The target is a bacterial sulfurtransferase: MSDAPIDQNTGLPEDYGFREEDEITPRETKRRLDASDGLVVIDCREDDELQTSKLDQAVHIPLGRLVNEVDDVADDLPSGKDTPTVILCRTGRRSLMAALALRRMGFTDIKSVAGGIDLWARDIDTTLKRY

The starting binder is an antibody Fv: VH: EVQLLESGGGLVQPGGSLRLSCAASGFTVSDYAMTWVRQAPGKGLEWVSSITGSGGNTYYADSVKGRFTISRDNSKNTLYLQMNSLRAEDTAVYYCAKGDDYSEYPGAIDLWGRGTLVTVSS VL: DIQMTQSPSSLSASVGDRVTITCRASQSSGVVVNWYQQKPGKAPKLLIYAISSLESGVPSRFSGSGSGTDFTLTISSLQPEDFATYYCQQNFSGRWTFGQGTKLEIK

This is the structural model for those sequences.
Amino acid sequence: MSDAPIDQNTGLPEDYGFREEDEITPRETKRRLDASDGLVVIDCREDDELQTSKLDQAVHIPLGRLVNEVDDVADDLPSGKDTPTVILCRTGRRSLMAALALRRMGFTDIKSVAGGIDLWARDIDTTLKRY
Amino acid sequence: EVQLLESGGGLVQPGGSLRLSCAASGFTVSDYAMTWVRQAPGKGLEWVSSITGSGGNTYYADSVKGRFTISRDNSKNTLYLQMNSLRAEDTAVYYCAKGDDYSEYPGAIDLWGRGTLVTVSS
Amino acid sequence: DIQMTQSPSSLSASVGDRVTITCRASQSSGVVVNWYQQKPGKAPKLLIYAISSLESGVPSRFSGSGSGTDFTLTISSLQPEDFATYYCQQNFSGRWTFGQGTKLEIK
């Protein structure tokens, strides 16, 4: 993932290849969370990564469980597979794969948070530790 | 600079053993899933083994399971592949490779070493 | 394990041609595909990850797409430096699989 300067209009690194149908920016994620509009954020990182930094509002479901137990995960969501969901990981790579996979498994409103918690720490909450 | 450098390849008789090493620089190996991929002369790529960033899980292709062991030494920032009971079909260039993230679900391999040749011949 | 079958195994094309390489997965559930380029005597290089995202530094003439079991790599206007072998790859459950490769020769 790039350490390029952040574009002040978008909140994305200047060389970031944003996928509008598959990704959501950290800024838009923050906006929706602040609006309390029903968005669920899933942190798909491993348990030990959360000790470095985490978003308190995110539900932690490691990627292996997320993709291998998708029906059980969906049963725990407010509207099942129709729940507005975004997936967060370290830099956005794992979460993009997860979002694409879950969409094929029937999730109807799912995207990956561009740049992951790393970009979030750069542009949204600079108190978070990057690794 | 960020790089991977394999060593330990060579000529070995069937049934023999070799240990491959892969020195990483410019990043910490325990922050990423690491993998070995091999390529027989004139053939395609074949995944061999992977280890997660935590080191808690290791994975092996069926063709090498029970004979090869992936490991790493975090203090030396080095990945290893111990190869036992070598067969002629193990002849290949062995690449050390870095996953693009921490867990066993790395999206892709974003850094490859230059490879080290292992030849198993009597 | 999920098997990845590439087609064609080889092809020849002229500079400027549009080239399409196909990769088919043996199972559809949860498969996400990456693409690599390998030039003779060199290690592979990542081109496309997550089906359609370009890796940094990869020219925009490369693109990826796919759904279900069928995935494609497209070069919109072939350049002389694109002579190489191309591999698709997936890693759905910690077990990686590569296609057998497609050798692209420039006429």

Binder residues carry the prefix HC (heavy chain) or LC (light chain) and are numbered sequentially along each chain; unprefixed residues belong to the target. All structures and effects described here are predictions from models, with no experimental test behind them.

The site is mostly helical. Its hydrophobic surface includes L63, V67, L96, M97, L100, A101 and M105, while its charges come from R19, R90, R93, R94, R104 and an acidic patch of E46, D48 and E49. The starting design meets it mainly through CDR-H3 and the light chain.

## Mutant 1: HC P106M

HC P106M, in CDR-H3, is predicted to be beneficial. The proline only grazes M97, whereas methionine packs against both L63 and M97, suggesting that a longer, flexible side chain reaches this hydrophobic surface better. Elsewhere, LC V32 gains contact with A101, and the LC G68 backbone hydrogen-bonds to R104. The change is carried forward.

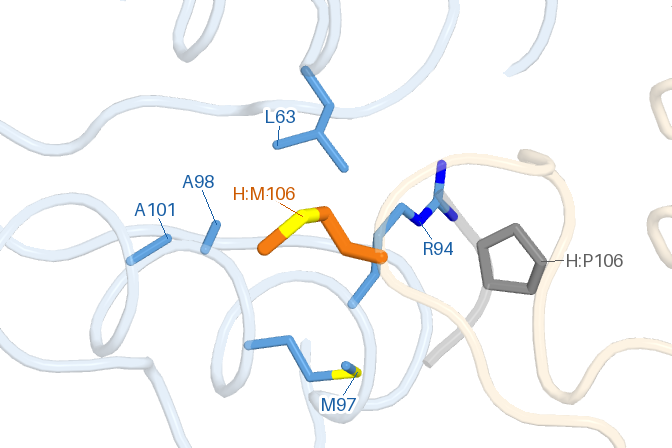
HC P106M near L63, M97 and A101, with the old binder overlaid on the new pose, the old side chain gray, the new one orange and target residues blue. Each close-up shows one of several predicted models, with close polar atoms joined by dashes; the text counts only contacts that most of the models share.

## Mutant 2: LC A50L

In CDR-L2, LC A50L is predicted to be deleterious. Alanine lies against L96 and M97 and hydrogen-bonds to R19 through its backbone. Leucine keeps these contacts and adds R93, but HC M106 loses L63 and M97, and LC V32 loses A101. The extra bulk seems to disturb packing elsewhere, and alanine stays.

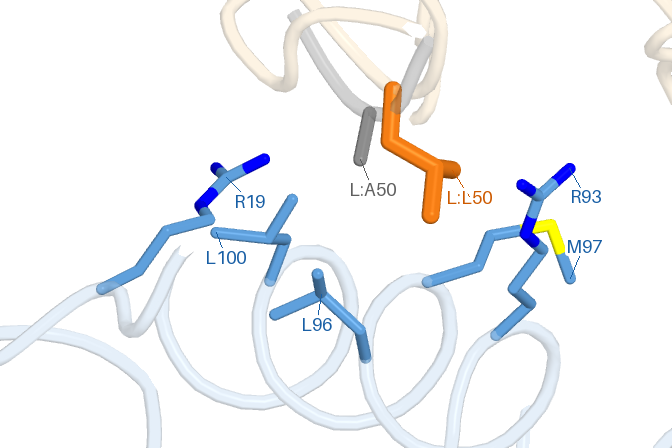
LC A50L with R19, R93, L96 and M97.

## Mutant 3: LC V31L

The CDR-L1 change LC V31L is predicted to be harmful. The valine's backbone hydrogen-bonds to R104, while leucine makes no lasting target contact, and neighboring LC V32 loses A101. Even a conservative change may shift a loop enough to break a backbone bond. Valine is retained.

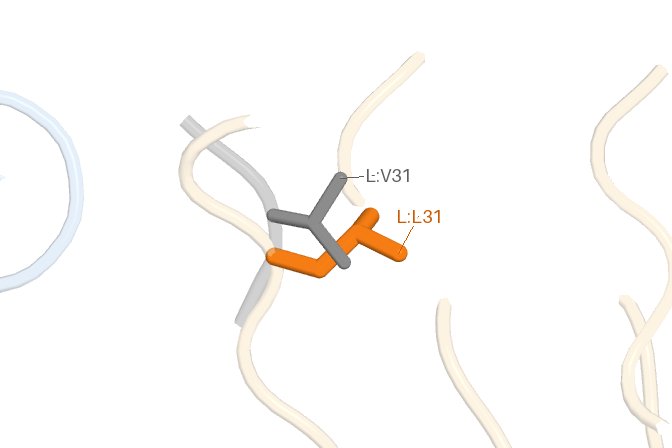
LC V31L, with no target residue near enough to be drawn.

## Mutant 4: LC A50Q

A strongly deleterious effect is predicted for LC A50Q. Glutamine keeps the R19 bond and L96 contact, rests against R93 and hydrogen-bonds to its backbone, but gives up M97. LC V32 also loses L100 and A101, and LC G68 its bond to R104. One new hydrogen bond apparently cannot repay these losses, and the change is dropped.

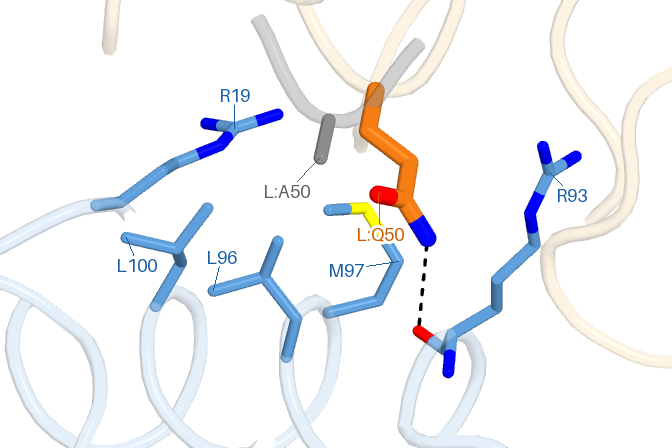
LC A50Q among R19, R93, L96 and M97.

## Mutant 5: LC A50W

LC A50W is predicted to be very harmful. The mutant cannot be placed reliably on the target, so no contacts explain the result. Since leucine, glutamine and tryptophan all fare worse despite their different chemistry, space here is probably limited. Alanine remains.

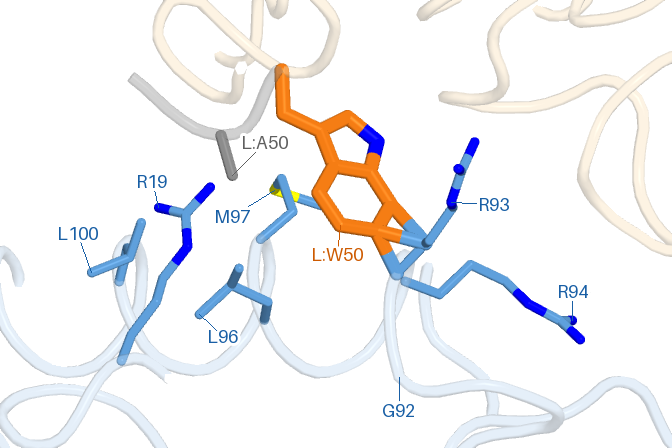
LC A50W with R19, R93, L96, M97 and L100.

## Mutant 6: HC Y102D

In CDR-H3, HC Y102D is predicted to be helpful. Tyrosine lies across E46, D48 and E49 and hydrogen-bonds to D48. Aspartate touches only E49 and brings like charges together, so the local contacts do not explain the gain. It may arise elsewhere: HC Y105 picks up V67 and a hydrogen bond to N68, and the LC S28 backbone bonds to R104. The change joins HC P106M in the best design so far.

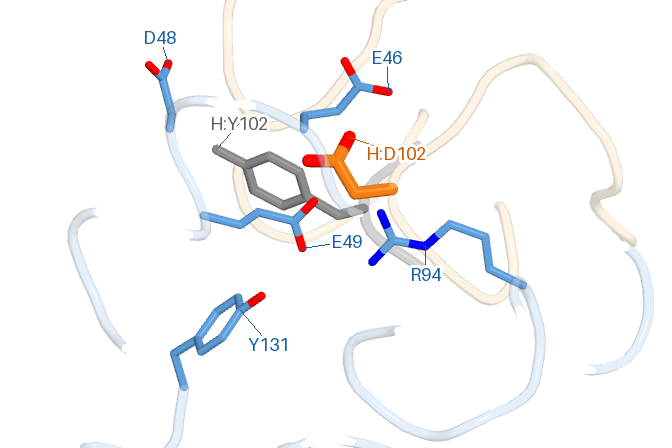
HC Y102D beside E46, D48, E49 and R94.

## Mutant 7: LC S93K

LC S93K, in CDR-L3, is predicted to be beneficial. Serine has no persistent target contact, but lysine packs against V67 and N68. No salt bridge appears, so its reach may matter more than its charge. LC S28 gains another hydrogen bond to R104, although LC F92 loses A101. The lysine is kept.

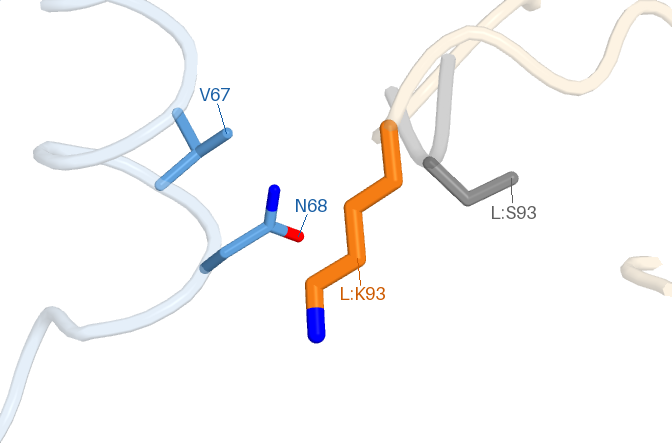
LC S93K next to V67 and N68.

## Mutant 8: HC D101W

The prediction for HC D101W, in CDR-H3, is deleterious. Aspartate forms a salt bridge with R94; tryptophan packs against R90 and R94 but cannot pair with their charge. HC S54 also loses a hydrogen bond to D48, HC S103 loses R94, and LC K93 loses V67. Added surface seems a poor substitute for the ion pair, and aspartate stays.

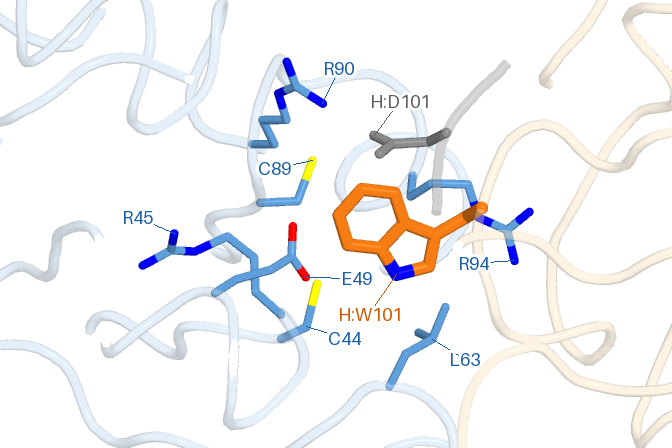
HC D101W with E49, C89, R90 and R94.

## Mutant 9: LC G30Y

LC G30Y is predicted to be strongly harmful. This CDR-L1 glycine only brushes A101, R104 and M105. Tyrosine packs against M105, and the heavy chain gains a salt bridge from HC D31 to R90 and a backbone bond from HC D102 to R94. However, LC S28 loses a bond to R104, and LC V32 loses L100 and A101. The loop may need glycine's small size or flexibility, and the change is discarded.

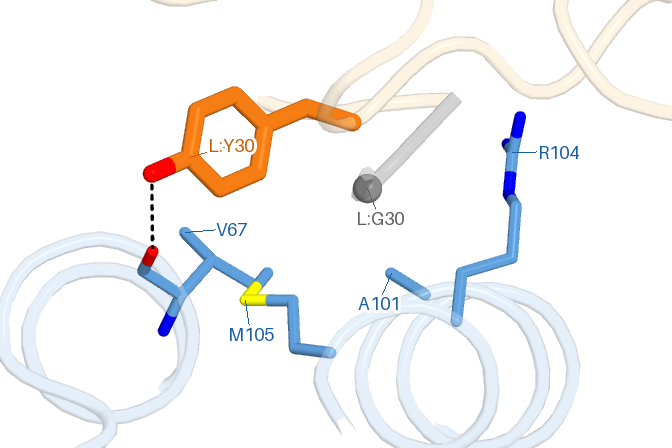
LC G30Y near A101, R104 and M105.

## Mutant 10: LC S53A

A deleterious effect is predicted for LC S53A in CDR-L2. Serine hydrogen-bonds to R19, whereas alanine, lacking the hydroxyl, merely rests against it. LC F92 also loses V67. The arginine appears to prefer a polar partner here, and serine is retained.

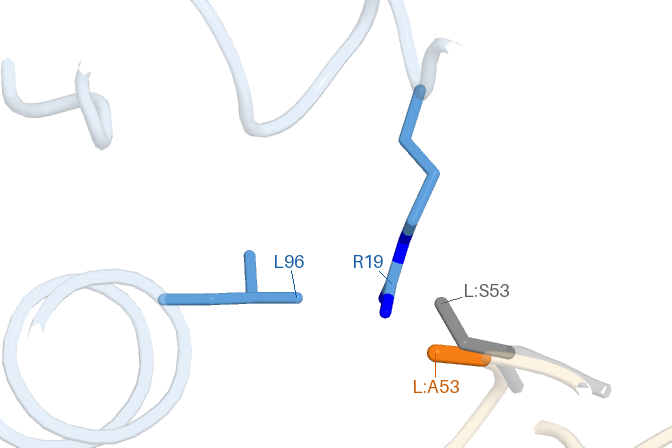
LC S53A beside R19 and L96.

## Mutant 11: HC D100L

HC D100L, in CDR-H3, is predicted to be highly deleterious. Aspartate packs against R93 and forms a salt bridge with it. Leucine contacts M97 instead, and the binder sits differently on the target, suggesting that the ion pair helps set its orientation. Aspartate remains.

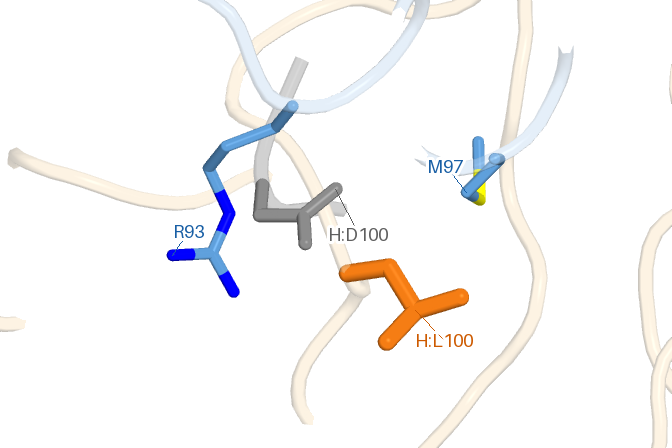
HC D100L with R93 and M97.

## Mutant 12: HC Y105W

The CDR-H3 change HC Y105W is predicted to be neutral. Both rings lie against L63 and G64. Tryptophan also reaches N68, and the HC D102 backbone gains a bond to R94, but these additions bring no clear advantage. The best design so far keeps tyrosine.

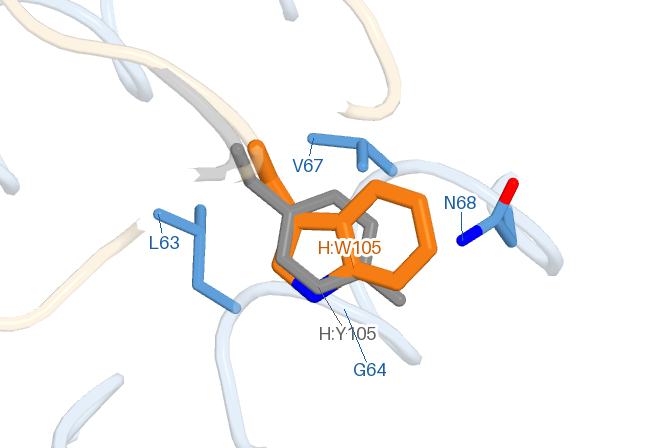
HC Y105W near L63, G64, V67 and N68.

## Mutant 13: HC D102E

HC D102E is predicted to be harmless, though no improvement. Aspartate sits near the like-charged E49. The longer glutamate packs against E49 but also approaches D48, while HC S54 loses contact with E46. Added packing and added repulsion may roughly cancel, and aspartate stays.

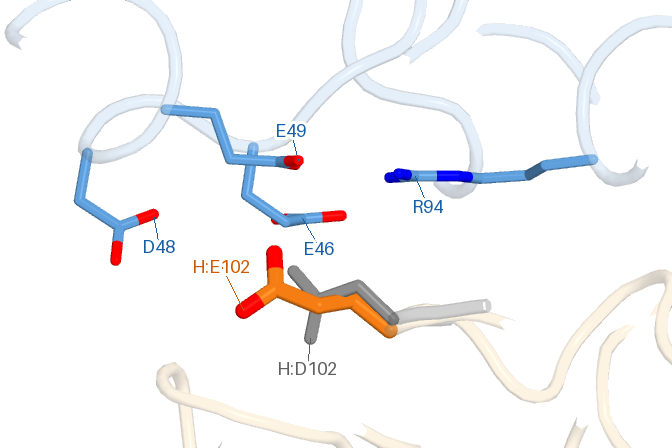
HC D102E beside E46, D48 and E49.

## Mutant 14: HC Y105S

A neutral effect is predicted for HC Y105S. Serine hardly reaches L63 and G64, where tyrosine packs, and LC F92 loses V67. With serine, tyrosine and tryptophan faring alike, this side chain probably contributes little. The change is not adopted.

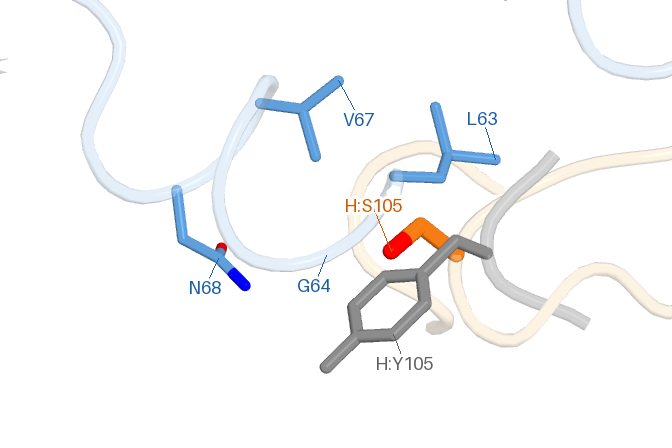
HC Y105S with L63, G64, V67 and N68.

## What the target wants from a binder

The best design overall, HC P106M/HC Y102D/LC S93K, is predicted to be far better than the start: VH: EVQLLESGGGLVQPGGSLRLSCAASGFTVSDYAMTWVRQAPGKGLEWVSSITGSGGNTYYADSVKGRFTISRDNSKNTLYLQMNSLRAEDTAVYYCAKGDDDSEYMGAIDLWGRGTLVTVSS VL: DIQMTQSPSSLSASVGDRVTITCRASQSSGVVVNWYQQKPGKAPKLLIYAISSLESGVPSRFSGSGSGTDFTLTISSLQPEDFATYYCQQNFKGRWTFGQGTKLEIK

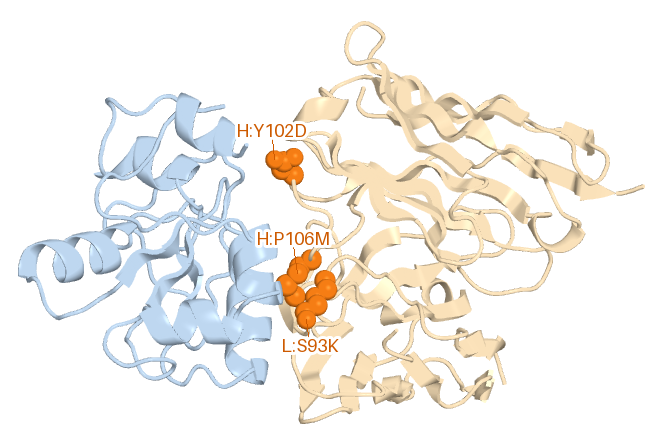
The final complex, with the target pale blue, the binder pale orange and side chains that differ from the start as orange spheres.

The predictions favor acidic or hydrogen-bonding partners for the target's arginines. HC D100 and LC E55 pair with R93, and HC D101 with R94. LC S52, LC S53 and the LC A50 backbone engage R19, while LC S28, LC V31 and LC G68 hold R104 largely through backbone bonds.

They also favor long, flexible side chains where there is surface to reach: HC M106 against M97 and A101, and LC K93 against V67 and N68. LC V32 covers M97, L100 and A101, and several harmful changes erode that packing. HC position 102 does better with aspartate than tyrosine and accepts glutamate, despite the acidic patch, while HC position 105 tolerates both small and large residues.

The models argue against replacing the salt-bridging aspartates with hydrophobic residues, removing the LC S53 hydroxyl, or enlarging LC G30, LC V31 or LC A50, where extra bulk tends to cost established contacts.